Researcher: The target is bacterial aspartate 1-decarboxylase, the enzyme that makes beta-alanine. Its sequence is: MKRMILKSLIHGAVVKEANIDYVGSITIDEELMEKSGLSENETVFVVDRSNGNRIYTYVIKGDRGSGMIAMNGAAAHRVKEGDVIDIMAFVLSEGQINPLAIEVNDSNGFLRNIDSDRL

The starting binder is a nanobody, numbered sequentially along its chain: QVQLQESGGGLVQAGGSLRLSCAASGSLSSINVMGWYRQAPGKQRELVAAILVEDLITYANSVKGRFTISRDNAANTVYLQMNSLKPEDTAVYYCNVFDFIGVLRFKDYWGQGTQVTVSS

Folding the sequences together gives this model.
């Protein structure tokens, strides 16, 4: 039985830039994309823990190891520089999968993988 | 506790239309997938359509172009517009809500089902 289920999570990222004059997207440090299983142009959900806003947008690759998380275009109106966010991707899957879920520090450095059983 | 109530099933002639509705009572989180599944006698339950947001919808290949899923987030209600119905669409249709209640935590809710019967 197919279900739309969580594939990727970046938990606790800090928005480093918000650029209202660009095409709507989220720029994500390539290292974090790799560790969470995100691809360029993939649709992601962003939950802003600082203000409760929720958006969806697509991913642009950021410089590896930079800690960059940038909200671009219309997304920058709802999710601001300095906000703490969760970034999620979903996939249609047959049966259970183990999501690639990671936690990051205040500089968006990788801290650990999150096991679904921990929470 | 979330409870799901389906409506809109019934008997219809081939080529006809039905609209299914499913209202969720209780509190859902801000991120949830609403969907419709069906089960014909002697077959496994299968996905018909699922919606997270208007830009993230999936359909079973057998219903693409004939069925349309939509949702009203203010009413916590999901709809399935079924057009050009065929006898092969005869099944019990189940509403499903997959609710993401926390970091890697979820709840799965199912309706009791509504019968759709398509006669030739």
């Amino acid at each position: 039985m197919k279900r739309m289920i969580l594939k990727s999570l970046i938990h606790g990222a800090v928005v480093k830039e918000a650029n209202i004059d660009y095409v709507g997207s989220i720029t994500i440090d390539e290292e974090l994309m790799e560790k969470s299983g995100l691809s360029e142009n993939e649709t992601v959900f962003v939950v802003d823990r600082s203000n409760g806003n929720r958006i969806y947008t697509y991913v642009i690759k950021g410089d590896r190891g930079s800690g960059m998380i940038a909200m671009n275009g219309a997304a920058a109106h709802r999710v601001k520089e300095g906000d703490v966010i969760d970034i999620m991707a979903f996939v249609l899957s047959e049966g259970q999968i183990n999501p690639l879920a990671i936690e990051v520090n205040d500089s968006n450095g990788f801290l650990r993988n999150i096991d679904s059983d921990r929470l | 506790q979330v409870q799901l109530q389906e409506s809109g099933g019934g008997l219809v002639q081939a080529g006809g239309s039905l609209r299914l509705s499913c209202a969720a009572s209780g509190s859902l989180s801000s991120i949830n997938v609403m969907g419709w599944y069906r089960q014909a006698p002697g077959k496994q339950r299968e996905l018909v359509a699922a919606i997270l947001v208007e830009d993230l919808i999936t359909y079973a290949n057998s219903v693409k172009g004939r069925f349309t899923i939509s949702r009203d987030n203010a009413a916590n209600t999901v709809y399935l517009q079924m057009n050009s119905l065929k006898p092969e669409d005869t099944a019990v249709y189940y509403c499903n809500v997959f609710d993401f209640i926390g970091v890697l935590r979820f709840k799965d809710y199912w309706g009791q089902g509504t019968q759709v019967t398509v006669s030739s």

Where does it sit?

Modeller: On a largely hydrophobic strand surface that includes the target's M4, F45, Y56 and F90, with the binder's framework against the target's N-terminus. Every structure and outcome here is computed, and none comes from an assay. Each trial is compared with the parent, the best design so far.

Researcher: Would L56S with D108Y strengthen the binder's grip?

Modeller: No, the predicted grip is far weaker. In the parent, L56 in CDR2 packs against the target's T43, and D108 in CDR3 forms a salt bridge with its R3. The variant has no reliable pose, and losing either the hydrophobic bulk or the charge could be responsible.

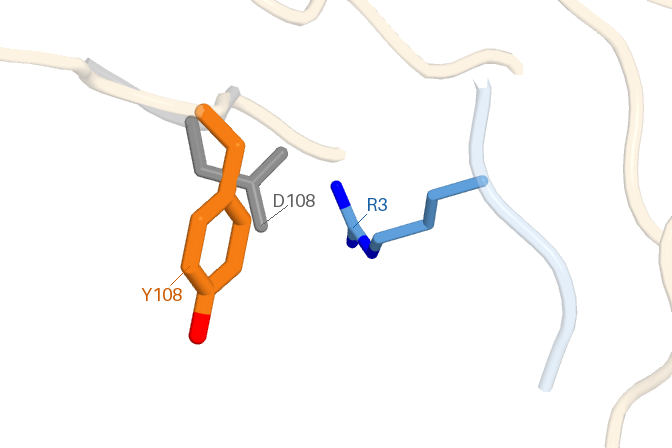
D108Y overlaid on the parent's pose near target R3, with the old side chain gray, the new one orange and target residues blue. These views use one predicted model apiece and draw its polar contacts as dashes; the text counts only contacts that most of the models share.

Researcher: Tell me whether V33I with D55G raises, lowers or preserves binding.

Modeller: It lowers predicted binding sharply, leaving the pose uncertain. V33 in CDR1 rests on the target's M4, while D55 in CDR2 packs against and hydrogen-bonds to its Y56. Glycine cannot supply those side-chain contacts and may loosen the loop.

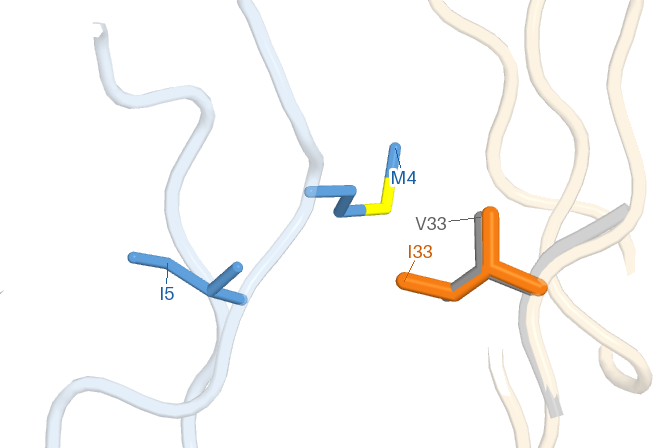
V33I overlaid on the parent's pose beside target M4 and I5.

Researcher: Does E54V with D55E weaken or strengthen binding?

Modeller: It weakens modelled binding, and no dependable pose emerges. The binder's E54 only grazes the target's Y56. Glutamate at 55 keeps the charge but reaches further, so geometry may matter, though valine also removes a neighbouring charge.

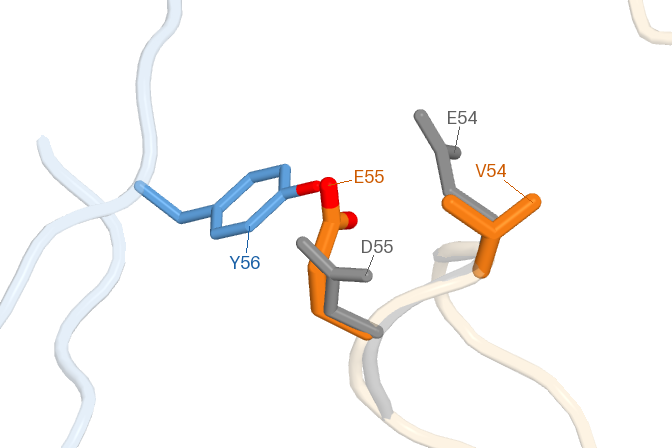
E54V and D55E overlaid on the parent's pose near target Y56.

Researcher: How do V33I and F98W affect the favourability of binding?

Modeller: It goes up in the predictions, so this becomes the parent. I33 keeps the target's M4 and also reaches F90. In CDR3, F98 only brushed the target's R3, M4 and I5, whereas the broader W98 ring packs against R3. Better filling plausibly outweighs losing two contacts, binder D55's hydrogen bond to Y56 and binder R105's packing on L119.

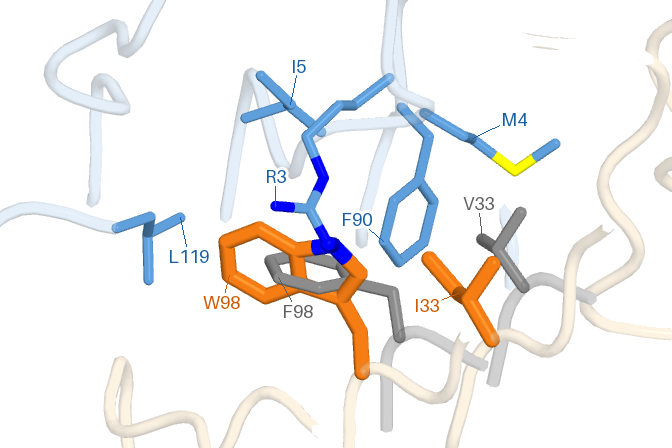
V33I and F98W with target R3, M4, I5, F90 and L119.

Researcher: I'm tempted to drop I31F with I57E. Would I miss a better binder?

Modeller: No, predicted binding declines steeply, with no trustworthy pose. I31 in CDR1 sits against the target's F45 and V47, where a rigid ring may not fit. I57E also puts a charge where the binder skims the target's hydrophobic M4.

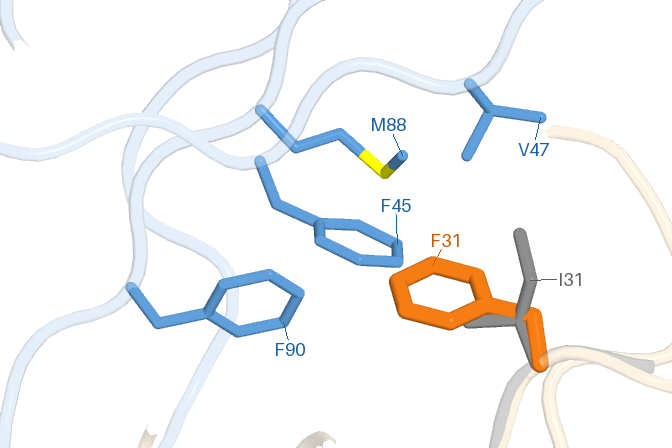
I31F overlaid on the parent's pose among target F45, V47, M88 and F90.

Researcher: Is binding preserved, improved or reduced following L52G with W98V?

Modeller: Greatly reduced in the model, which cannot place the binder with confidence. L52 in CDR2 covers the target's F45 and F90, and W98 lies against its R3. Shrinking both probably strips away too much packing surface.

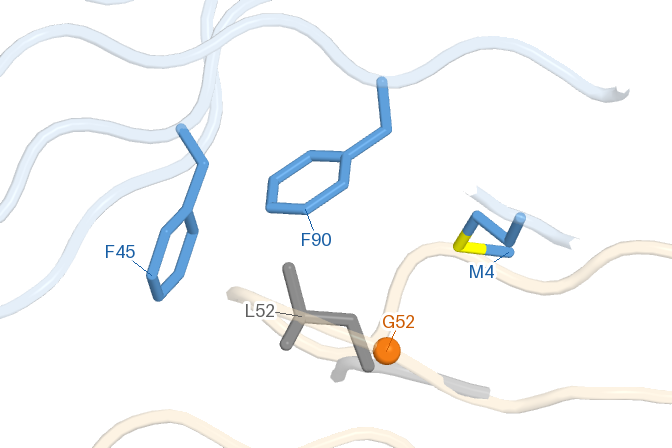
L52G overlaid on the parent's pose near target M4, F45 and F90.

Researcher: Would I31Y with V103F tighten the grip?

Modeller: No, the computed grip is much weaker and the pose unresolved. The parent's I31 meets the target's F45 and V47, and V103 in CDR3 meets I114. A second setback with an aromatic at 31 suggests crowding, although both came with another change.

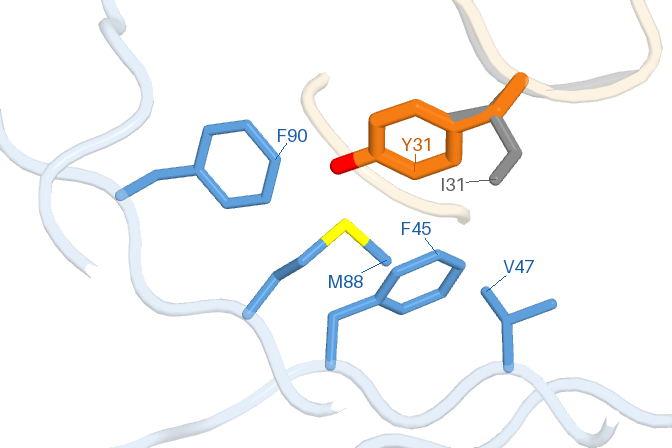
I31Y overlaid on the parent's pose among target F45, V47, M88 and F90.

Researcher: Do I31V and F100L raise, lower or preserve binding?

Modeller: They raise predicted binding, and both carry forward. V31 keeps the target's F45 and trades V47 for M88. In CDR3, F100 packed on the target's F90, whereas L100 just brushes M88. The binder's W98 now reaches F90 and its R105 regains L119, so the smaller side chains may let their neighbours settle.

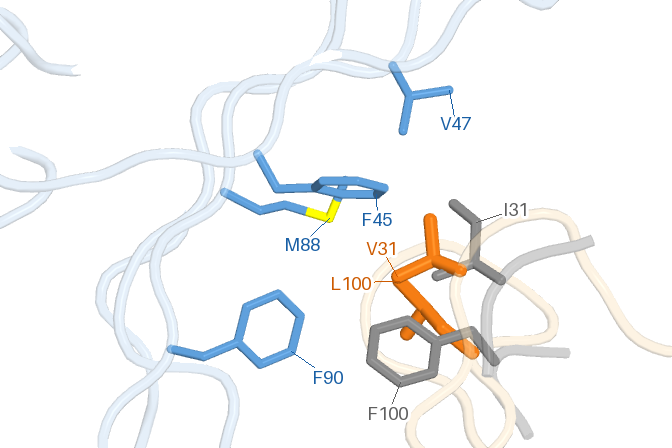
I31V and F100L with target F45, V47, M88 and F90.

Researcher: Does L52F with L104D weaken or strengthen binding?

Modeller: It weakens predicted binding severely, and no clear pose remains. L104 in CDR3 nestles among the target's L9, P99, A101, I114, S116 and L119, a mostly nonpolar setting where a carboxylate should be costly to bury. A ring at 52 might also crowd the target's F45 and F90.

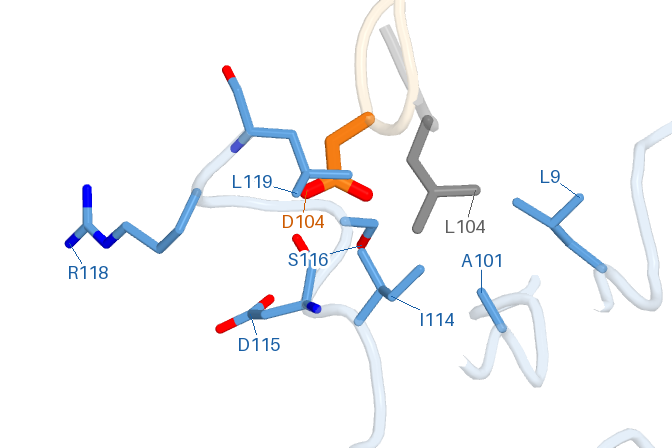
L104D overlaid on the parent's pose near target L9, A101, I114, S116 and L119.

Researcher: What do V31I and L100Y do to the favourability of binding?

Modeller: It goes far down in the model. I31 adds the target's V47 to F45 and M88, but Y100 swaps a light touch on M88 for one on L6. The binder's W98 shifts from F90 back to R3. Bulk at these positions may disturb tryptophan's packing, but the contacts hardly explain so large a drop.

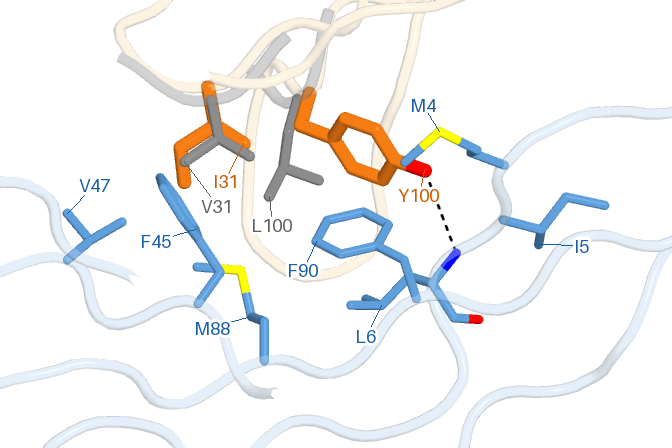
V31I and L100Y with target residues including L6, F45, V47, M88 and F90.

Researcher: If I skip S30V with A50W, do I miss a better binder?

Modeller: No, expected binding falls heavily and the placement becomes unreliable. S30 in CDR1 makes a backbone hydrogen bond to the target's R54, which valine could in principle keep. A50 in CDR2 lies just within reach of the target's M4, perhaps with too little room for tryptophan.

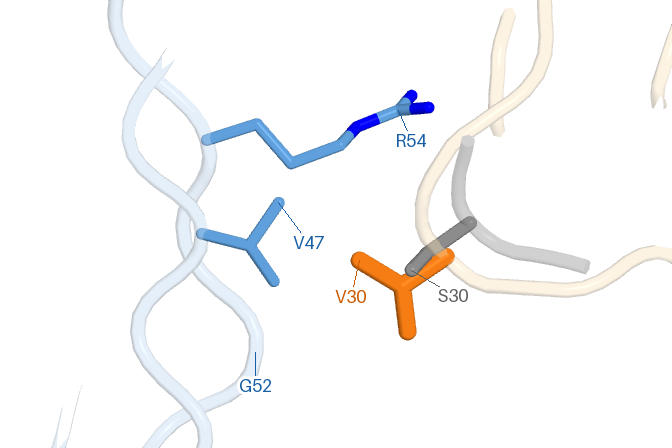
S30V near target V47, G52 and R54.

Researcher: After L56F with V103Y, is binding preserved, improved or reduced?

Modeller: Strongly reduced, by prediction. Position 56 goes from grazing the target's M4 to packing on M4 and F90. Y103 keeps the target's H11 and I114 but loses L119, and binder N96 loses its hydrogen bond to R3. Those losses may contribute, but the size of the decline is unexplained.

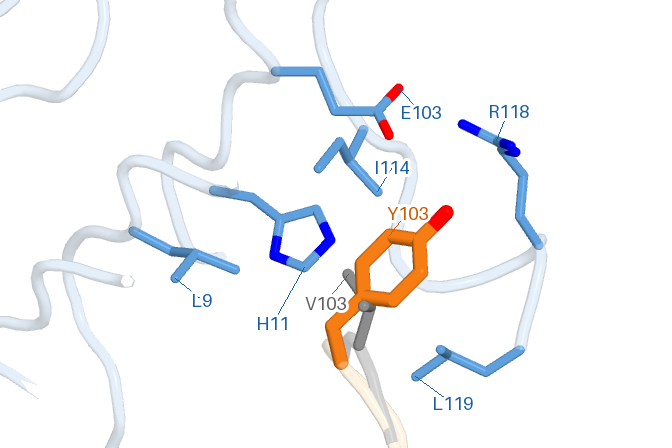
V103Y with target residues including L9, H11, I114 and L119.

Researcher: Would I57L with N96E strengthen the hold on the target?

Modeller: No, the modelled hold is far weaker. Position 57 goes from no lasting contact to brushing the target's M4, and E96 in CDR3 turns a hydrogen bond with the target's R3 into a salt bridge. That looks favourable, so the contacts don't account for the result.

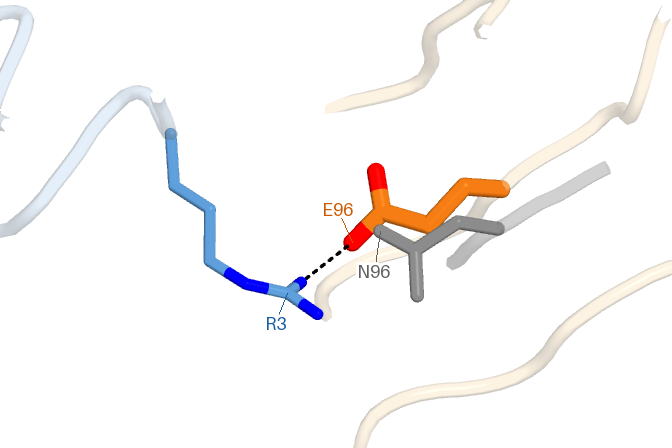
N96E beside target R3.

Researcher: Say whether V103L with R105G raises, lowers or preserves binding.

Modeller: It lowers computed binding greatly, with no convincing pose. V103 lies against the target's H11, I114 and L119, and R105 also leans on L119. Leucine alters the shape, while glycine removes a side chain and may make CDR3 too flexible.

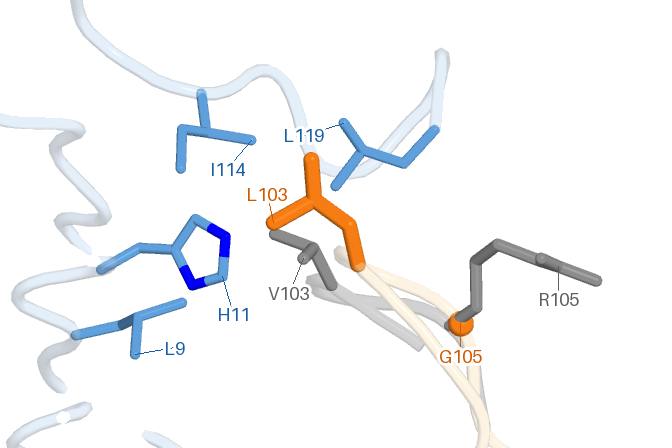
V103L and R105G overlaid on the parent's pose near target L9, H11, I114 and L119.

Researcher: Does S30E with I101L weaken or strengthen binding?

Modeller: It strengthens predicted binding, giving a new parent. E30 replaces a backbone hydrogen bond to the target's R54 with a salt bridge to R78, on a helix. Position 101 in CDR3, previously without a stable contact, now makes a backbone hydrogen bond to R54.

The pose shifts too. Binder V31 leaves M88 and gains R54 and I55, binder L52 gains Y56, and both I33 and L52 lose F90. The new polar contacts plausibly favour this position.

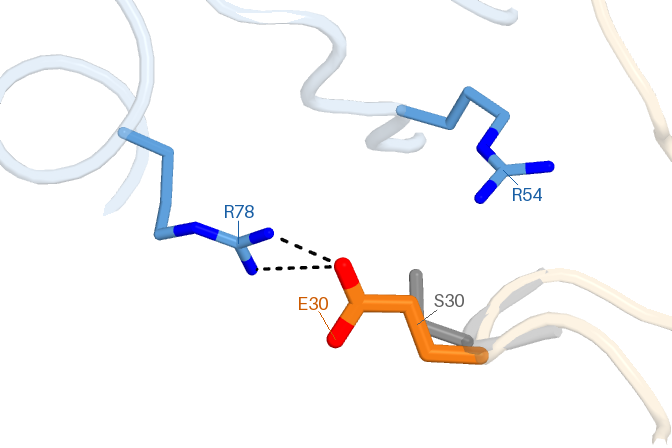
S30E with target R54 and R78, the old binder overlaid on the new pose.

Researcher: How is the favourability of binding affected by E30D with V103Y?

Modeller: It goes up in the predictions, and both changes are kept. The shorter D30 pairs with the target's R54 as well as R78. V103 packed on the target's V47 and D86, while Y103 spans L9, H11 and D86, and binder L104 gives up L9. Tyrosine here was part of a poor variant earlier, so its value may depend on the pose or the accompanying change.

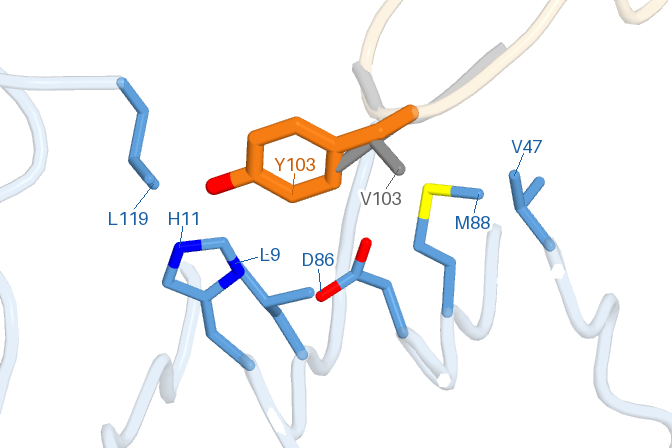
V103Y with target residues including L9, H11, V47 and D86.

Researcher: Would leaving out I33L with G102I mean missing a better binder?

Modeller: No, predicted binding is much poorer. L33 still meets the target's M4, but I102 loses glycine's slight contacts with V47, R54 and M88. Binder L104 regains L9, yet D30 and L100 both lose R54, and W98 loses F45. A branched side chain may distort a CDR3 turn that suited glycine.

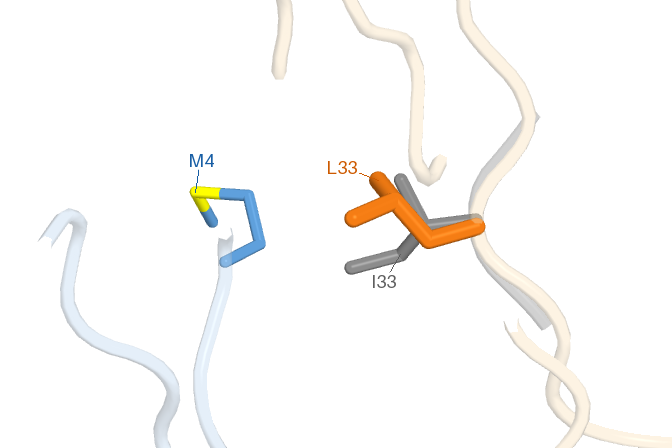
I33L beside target M4, the old binder overlaid on the new pose.

Researcher: Which design comes out best overall?

Modeller: The one carrying S30D, I31V, V33I, F98W, F100L, I101L and V103Y. It is predicted to bind far better than the start, with a confidently modelled interface: QVQLQESGGGLVQAGGSLRLSCAASGSLSDVNIMGWYRQAPGKQRELVAAILVEDLITYANSVKGRFTISRDNAANTVYLQMNSLKPEDTAVYYCNVWDLLGYLRFKDYWGQGTQVTVSS

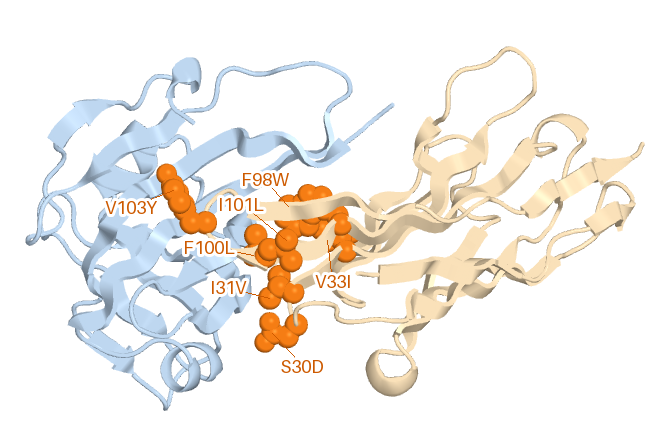
The final complex, target pale blue and binder pale orange, with side chains that differ from the start as orange spheres.

Researcher: What does this target want from a binder?

Modeller: The predictions favour a hydrophobic centre with acidic edges. Binder W98 covers the target's M4, F45 and F90, supported by aliphatic side chains at 31, 33, 52 and 100. D30 pairs with the target's R54 and R78, and D108 with R3, while binder residues 100 and 101 make backbone hydrogen bonds to R54. In this pose, Y103 suits the target's L9, H11 and D86, and L104 suits L6 and L119. Framework residues Y37, R45, L47 and W110 hold the target's N-terminus.

The predictions disfavour variants with aromatics at 31, tryptophan at 50, a charge at 104, isoleucine at 102, or glycine at 52, 55 or 105. Since changes always came in pairs, these preferences are inferences, and none rests on a single change tested alone.